Researcher: The target is a copper chaperone from Chloroflexota, possibly just one domain: MQKTFTIPTISCNHCLMSIKRELKFVDGVDYIDGHVEAKTVLVSYTSDAALDQARAALAEAGYAPTN

The starting antibody Fv, numbered sequentially along each chain (H: heavy, L: light; unprefixed residues are the target's), is: VH: EVQLVESGGGLVQPGGSLRLSCAASEFILSKRPMSWVRQAPGKGLEWVSVIKPSGSADYADSVKGRFTISRDNSKNTLYLQMNSLRAEDTGVYYCARLLQSRLDYWGQGTLVTVSS VL: DIQMTQSPSSLSASVGDRVTITCQASQDIDDNVNWYQQKPGKAPKLLIFDATRLKTGVPSRFSASGSGTDFTFTISSLQPEDIATYYCHQNEHKAGTFGQGTRLEIK

Modelled complex:
């Protein structure tokens, strides 16, 4: 299963690396790709619970998705 | 400001057990990955264990099977249960919060001495 | 596991000197290197993360550079309060690992 997060606080490639490193510690979610201009990150996920945990982790780190 | 306060260190004989605690304030401990890092007297830093928000954990090879990281979310407290202690486990034990890849806040540490 | 080899293990320098500490990873870790300062009797404190980025409140005399396997930490003008042991730390692969530390003294 895949999800595209829209994350308005993305401003550079380093933001994408920070998001990838946050998701490293979220079980059931894998970083696939990111786009600075679009302010998006593509992930794969194994369950809705894993996706919710990813959303919460990103929000706490200052990278809250809008979706 | 984020604070981490370790407790439960002390003198214990080889083969003994000890449980360390780390009380967190100003953040929800269960929402962050948390680590234990130790330092033998006069030596460098050594990672011991991490617990993820999911509750899954990982351990350094030197402590696998003897140490268990856990938490009590209602008390916002991290634990390290240390069993079958050895002299080489002697050191200061720090709890630390993980942000992305870095340990951004550390407690002041608690001393564990394993000696006859 | 990734080994972090830190050099030198200790050094002595005068106030105002430029101090350089290096760290070499046993394999490519991109920019996933952090630098910590541990003053005598105190807990470690994060100074620099992601190879080059200063934590808020860290004096500008501290800097770092590198990517891949070779990393450098610099104090541009050593101050008396910089007496500490400095550690590099990687967390790109599996369990994070620390360098063995560099003890910095003022002569």
């Amino acid at each position: 299963m895949q999800k595209t997060f829209t994350i308005p606080t993305i401003s550079c490639n380093h933001c994408l690396m920070s998001i990838k490193r946050e998701l490293k510690f979220v079980d059931g979610v894998d970083y696939i790709d990111g786009h600075v201009e679009a302010k998006t990150v593509l992930v794969s996920y194994t369950s809705d619970a894993a996706l919710d945990q990813a959303r919460a982790a990103l929000a706490e780190a200052g990278y809250a998705p809008t979706n | 400001e984020v604070q981490l306060v370790e407790s439960g260190g002390g003198l214990v004989q080889p083969g003994g057990s000890l449980r360390l605690s780390c009380a967190a304030s100003e953040f929800i401990l269960s929402k962050r990955p948390m680590s234990w890092v130790r330092q033998a007297p006069g030596k460098g830093l050594e990672w011991v264990s991490v617990i993820k928000p999911s509750g899954s954990a990982d351990y350094a090879d030197s402590v696998k099977g003897r140490f268990t990281i856990s938490r009590d979310n209602s008390k916002n407290t991290l634990y390290l249960q240390m069993n079958s202690l050895r002299a080489e486990d002697t050191g200061v034990y720090y709890c630390a919060r993980l942000l992305q890849s870095r340990l951004d806040y550390w407690g002041q540490g608690t001393l564990v001495t394993v000696s006859s | 596991d990734i080994q972090m080899t830190q050099s030198p293990s200790s050094l002595s320098a005068s106030v105002g000197d430029r101090v350089t500490i290096t760290c070499q990873a046993s394999q490519d870790i991109d920019d996933n290197v952090n630098w910590y300062q541990q003053k005598p009797g105190k807990a470690p404190k994060l100074l620099i993360f992601d190879a080059t980025r200063l934590k808020t409140g860290v004096p500008s005399r501290f800097s770092a550079s590198g990517s891949g396997t070779d990393f450098t930490f610099t104090i541009s003008s050593l101050q008396p309060e910089d007496i500490a042991t400095y550690y590099c730390h990687q967390n790109e692969h599996k369990a994070g690992t620390f360098g063995q530390g560099t003890r910095l003294e003022i002569k």

Modeller: All structures and binding effects here are computed predictions, not experimental measurements.

Researcher: The first trial makes H:S54->D, H:L98->F and L:D50->E. The serine hydrogen-bonds to D27, the leucine packs against F25, and the aspartate engages H14 and R21. Is binding kept, gained or lost?

Modeller: Likely lost, by a wide margin. No reliable pose emerges. A carboxylate beside D27 may be repelled, though the mutations cannot be separated.

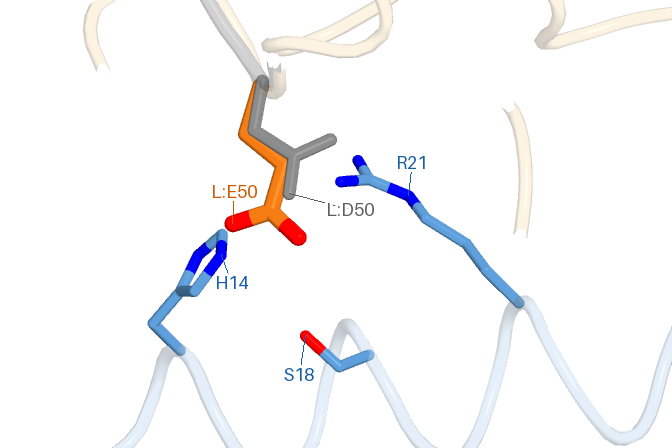
L:D50->E overlaid on the parent's pose near H14, S18 and R21, with the old side chain gray, the new orange and target residues blue. Only one of the repeated predictions is pictured each time, with dashes for its possible hydrogen bonds; the description keeps to bonds found in a majority of the models.

Researcher: H:K52 pairs with D27, H:L99 touches A61, and H:Q100 contacts S18, R21 and E22. True or false: H:K52->I, H:L99->K and H:Q100->A strengthen binding.

Modeller: True, predicted binding improves, making this the parent sequence. H:I52 packs against F25, H:K99 grazes E22, and H:A100 keeps the backbone hydrogen bond to E22. L:K94 takes over the D27 salt bridge, so F25 may gain hydrophobic cover at little cost.

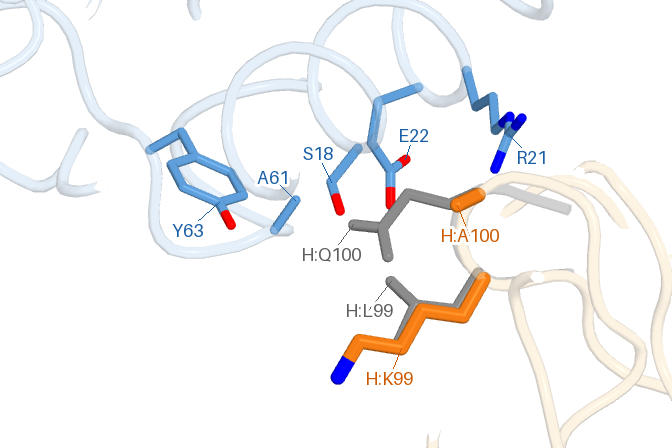
H:Q100->A and H:L99->K near S18, R21, E22, A61 and Y63.

Researcher: H:K31 rests against E60, H:I52 against F25, and L:D31 pairs with R21. Would H:K31->N, H:I52->Y and L:D31->F raise or lower binding?

Modeller: Lower it sharply, most likely. The complex cannot be placed confidently; crowding at F25 or losing a partner for R21 could contribute.

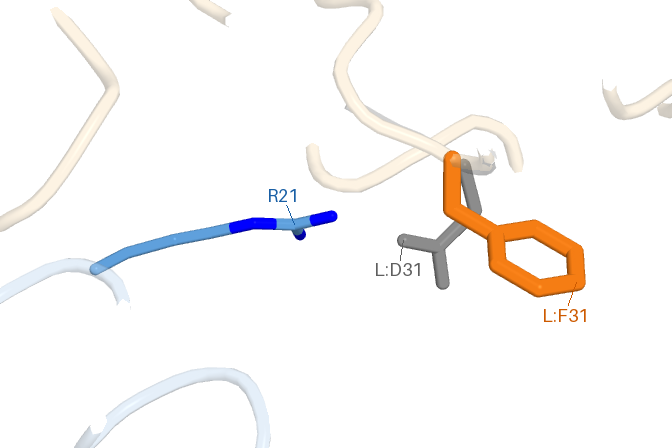
L:D31->F overlaid on the parent's pose beside R21.

Researcher: What is expected of H:I52->V, L:N32->E and L:N91->Q? The originals contact F25, R21 and K24, respectively.

Modeller: Binding likely stays about level, and the parent stands. L:E32 bridges R21 and K24, while H:V52 and L:Q91 touch F25. Losing the hydrogen bonds from L:N91 to K24 may offset the new bridges.

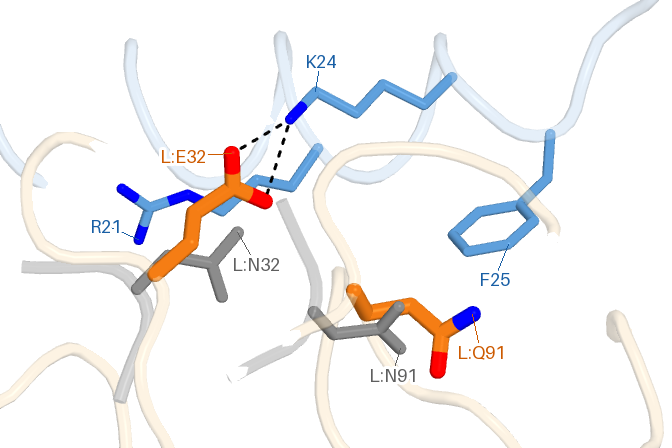
L:N32->E and L:N91->Q with R21, K24 and F25.

Researcher: H:L98 packs against F25, H:S101 grazes R21, and L:D50 pairs with R21. True or false: H:L98->Q, H:S101->R and L:D50->A strengthen binding.

Modeller: False; predicted binding is far weaker, without a dependable pose. Removing an acid and adding a positive charge near R21 plausibly hurts, as might a polar neighbour for F25.

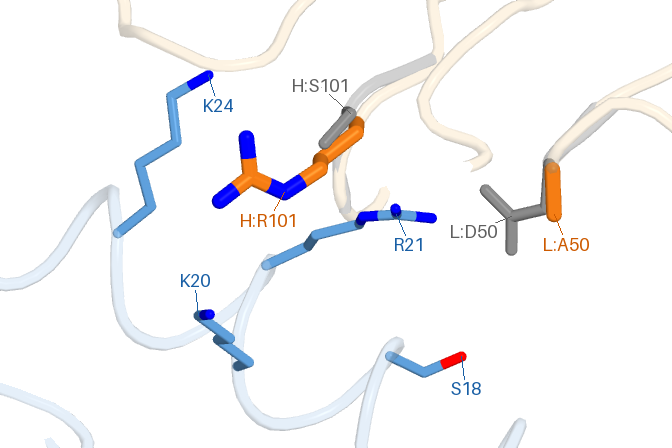
H:S101->R and L:D50->A overlaid on the parent's pose near S18, K20, R21 and K24.

Researcher: L:N32 lies against R21, and L:R53 hydrogen-bonds to H14. Would L:N32->D with L:R53->F raise or lower binding?

Modeller: Raise it, most likely, and both carry forward. L:D32 forms salt bridges with R21 and K24, while L:F53 packs against H14. Together they make this surface more negative, which probably suits the basic helix opposite.

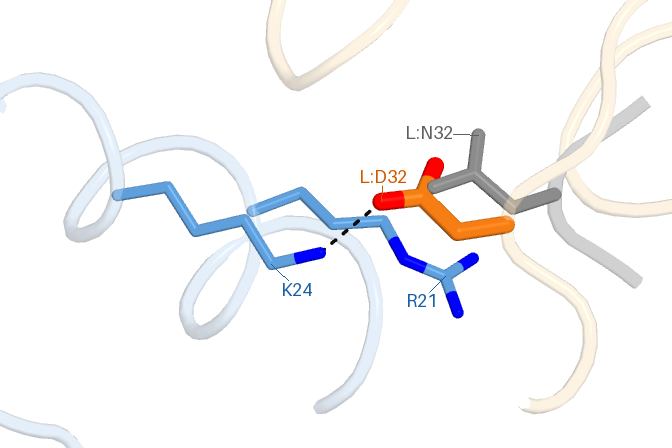
L:N32->D with R21 and K24.

Researcher: Neither H:D58 nor L:T52 contacts the target steadily. Do H:D58->Y and L:T52->S keep, gain or lose binding?

Modeller: They likely gain, and both join the parent sequence. H:Y58 hydrogen-bonds to D27, L:K94 reaches the K24 backbone, and L:S52 makes no lasting contact. Replacing an acid with a donor near D27 is a plausible explanation, though not tested alone.

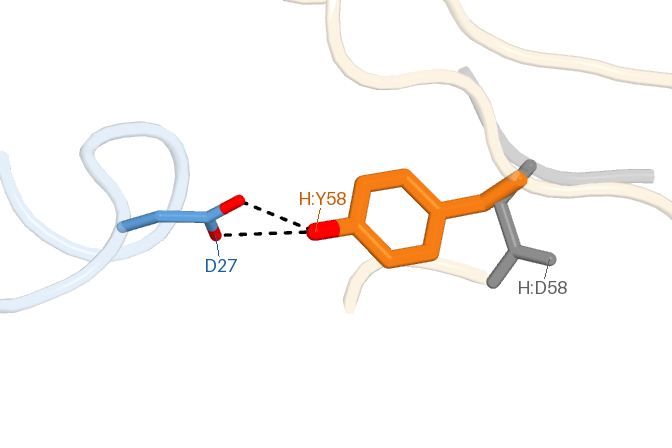
H:D58->Y with D27.

Researcher: H:A100 sits against R21 and E22, and framework residue L:F49 skims H14. True or false: H:A100->V with L:F49->Y strengthens binding.

Modeller: False; modelled binding gets weaker. The valine additionally reaches S18 and the tyrosine still skims H14, but L:D50 stops packing against H14. The branched valine may fit this helix less comfortably.

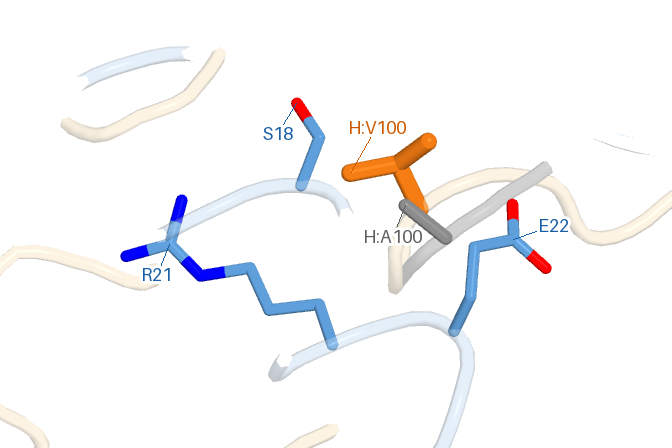
H:A100->V with S18, R21 and E22.

Researcher: H:I52 and H:L98 contact F25, and H:Y58 bonds to D27. Would H:I52->V, H:Y58->F and H:L98->P raise or lower binding?

Modeller: Lower it greatly, most likely. Valine and proline still touch F25, but phenylalanine cannot hydrogen-bond to D27, and the L:E92–K24 and L:K94–D27 salt bridges vanish. Proline may also reshape the loop.

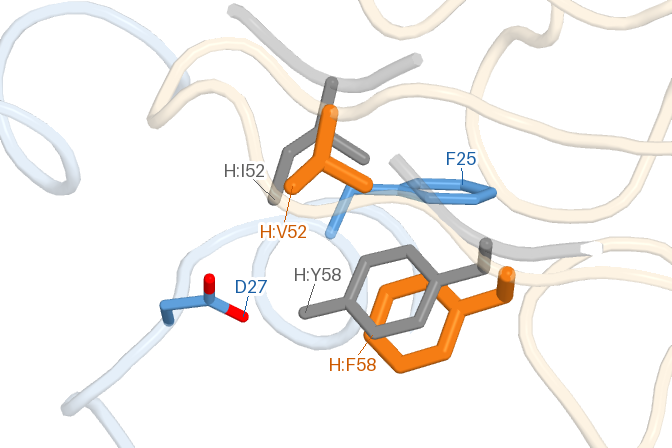
H:I52->V and H:Y58->F with F25 and D27.

Researcher: How do H:I52->A, H:S56->Y and H:Y58->F fare? The isoleucine covers F25, and the other two bond to D27.

Modeller: A large loss is likely. Alanine hardly reaches F25, and neither new ring holds a target contact. Removing both hydroxyl bonds to D27 probably adds to the cost.

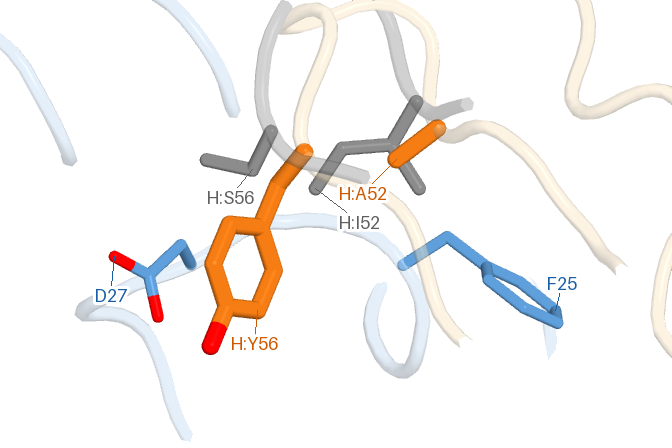
H:I52->A and H:S56->Y with F25 and D27.

Researcher: H:R32 pairs with E60, H:S54 brushes Q53, and L:D32 bridges R21 and K24. True or false: H:R32->N, H:S54->T and L:D32->E strengthen binding.

Modeller: False; computed binding falls steeply. L:E32 keeps both bridges and H:T54 packs against Q53. H:N32 offers E60 only a hydrogen bond, making the missing charge the main suspect.

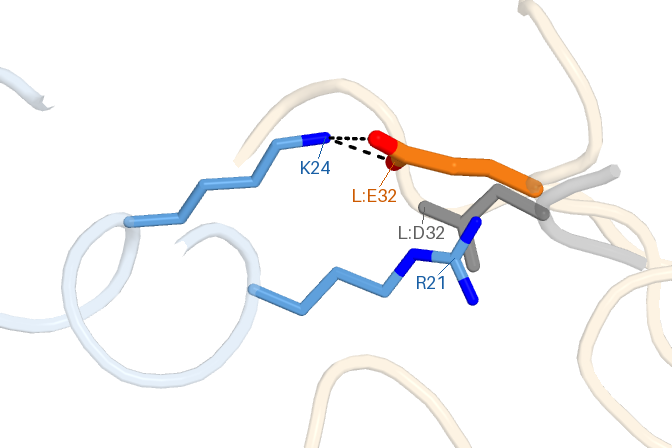
L:D32->E with R21 and K24.

Researcher: L:D30 grazes R21, while L:K94 contacts the K24 backbone, F25 and D27. Would L:D30->W with L:K94->W raise or lower binding?

Modeller: Lower it considerably, most likely. L:W30 finds no steady partner. L:W94 lies against K24 and F25, but that packing apparently cannot replace lysine's hydrogen bond and salt bridge.

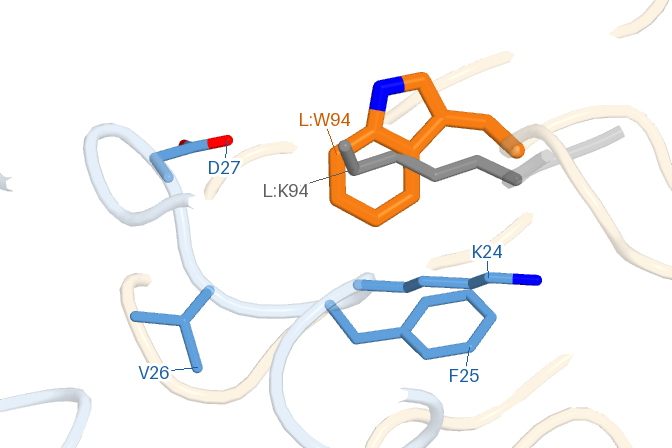
L:K94->W with K24, F25, V26 and D27.

Researcher: H:K31 and H:R32 contact E60, and L:F53 contacts H14. Do H:K31->P, H:R32->L and L:F53->L keep, gain or lose binding?

Modeller: They likely lose a great deal. Packing persists, with proline also reaching A56, but the E60 salt bridge and the H:Y58–D27 bond disappear. Nonpolar side chains seem poor partners for E60.

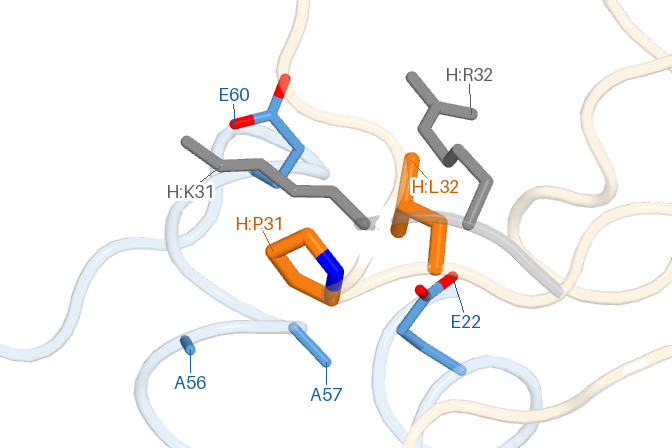
H:R32->L and H:K31->P with E22, A56, A57 and E60.

Researcher: True or false: H:S54->F, where serine brushes Q53, and L:D32->S, where aspartate bridges R21 and K24, strengthen binding.

Modeller: False; predicted binding is much weaker. Phenylalanine packs against Q53, while L:S32 manages just a hydrogen bond to R21, probably a poor trade for the salt bridges.

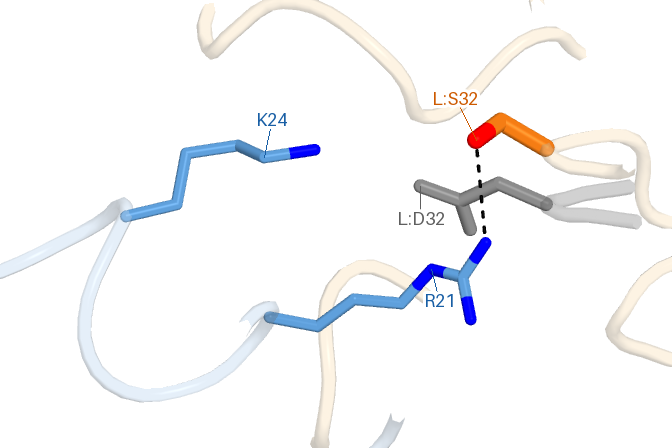
L:D32->S with R21 and K24.

Researcher: H:I52 touches F25, L:D31 and L:D50 pair with R21, and L:D50 also bonds to H14. Would H:I52->H, L:D31->W and L:D50->Y raise or lower binding?

Modeller: Lower it drastically, most likely. No trustworthy pose is found, perhaps because bulky rings replace two of R21's acidic partners.

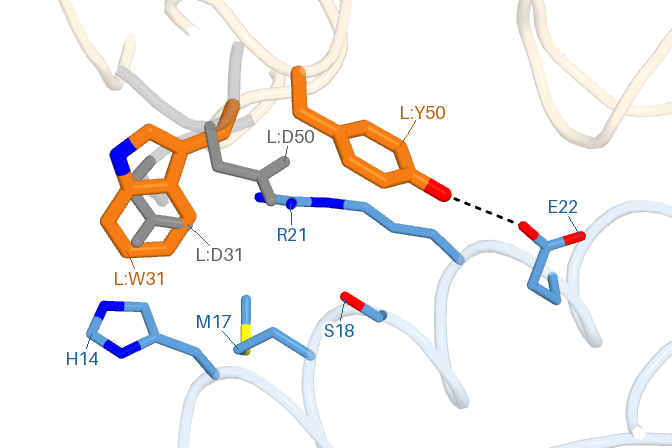
L:D50->Y and L:D31->W overlaid on the parent's pose near H14, M17, S18, R21 and E22.

Researcher: What is expected of L:D32->S, L:F49->Y and L:N91->H? The aspartate bridges R21 and K24, the phenylalanine skims H14, and the asparagine skims K24 and F25.

Modeller: Likely a heavy loss. Tyrosine packs against H14 and histidine contacts R21 and K24, but serine scarcely reaches R21. The L:E92 and L:K94 salt bridges also break, again suggesting that charge pairing outweighs added packing.

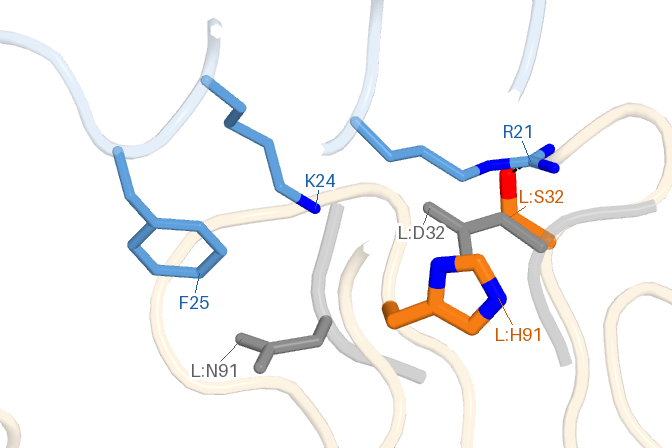
L:D32->S and L:N91->H with R21, K24 and F25.

Researcher: H:K31 rests against E60, and L:E92 pairs with K24. True or false: H:K31->Y with L:E92->Q strengthens binding.

Modeller: False; modelled binding drops sharply. Tyrosine shifts to A56, glutamine only hydrogen-bonds to K24, and H:S54 replaces H:Y58 at D27. Both mutations remove a charge complementary to the target, so either could matter.

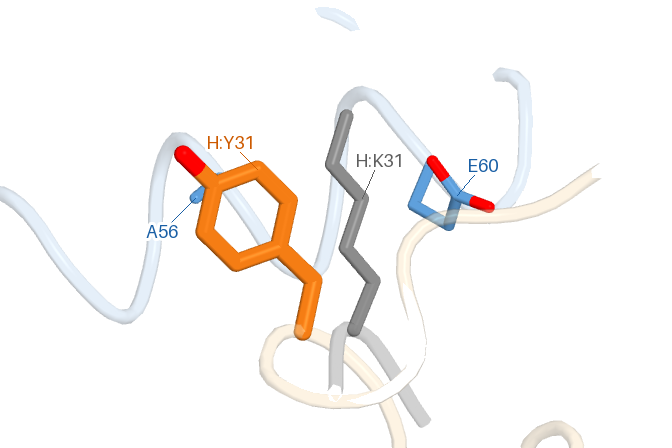
H:K31->Y with A56 and E60.

Researcher: H:K31 packs against E60, and H:R32 forms a salt bridge with it. Would H:K31->P with H:R32->N raise or lower binding?

Modeller: Lower it markedly, most likely. Both still touch E60, asparagine through a hydrogen bond, but the H:Y58–D27 and L:K94–K24 bonds go. E60 appears to need a positive partner.

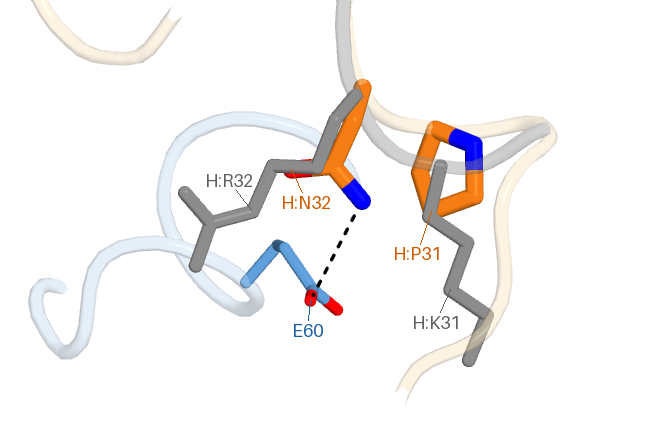
H:R32->N and H:K31->P with E60.

Researcher: Which design comes out best overall?

Modeller: The parent sequence from the seventh trial, carrying H:K52->I, H:D58->Y, H:L99->K, H:Q100->A, L:N32->D, L:T52->S and L:R53->F. Its predicted binding far exceeds the start's, with a confidently modelled interface: VH: EVQLVESGGGLVQPGGSLRLSCAASEFILSKRPMSWVRQAPGKGLEWVSVIIPSGSAYYADSVKGRFTISRDNSKNTLYLQMNSLRAEDTGVYYCARLKASRLDYWGQGTLVTVSS VL: DIQMTQSPSSLSASVGDRVTITCQASQDIDDDVNWYQQKPGKAPKLLIFDASFLKTGVPSRFSASGSGTDFTFTISSLQPEDIATYYCHQNEHKAGTFGQGTRLEIK

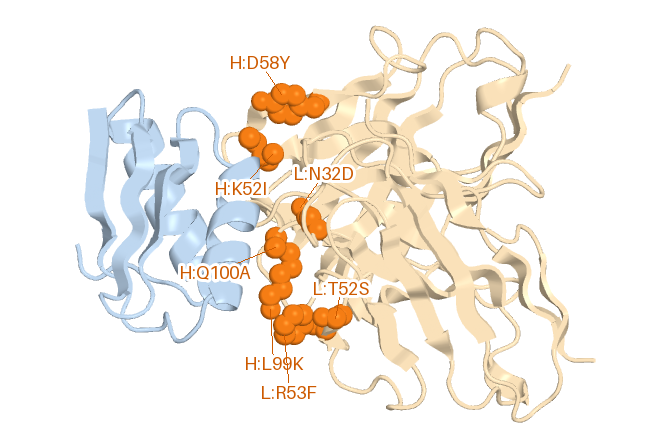
The final complex, with the target pale blue, the binder pale orange and side chains differing from the start as orange spheres.

Researcher: What does this target want from a binder?

Modeller: The predictions favor matched charges around a hydrophobic contact at F25. R21 and K24 want acids at L:31, L:32, L:50 and L:92. E60 favors H:R32, with H:K31 alongside, and D27 favors L:K94 plus the hydroxyls of H:S56 and H:Y58. F25 suits the nonpolar H:P33, H:I52 and H:L98, H14 accommodates L:F53, and a small H:A100 fits against R21 and E22.

Avoid trading salt bridges for bulky rings or neutral polar groups, stripping D27 of donors, or placing like charges together. Since mutations always came in groups, each single-position preference remains an inference.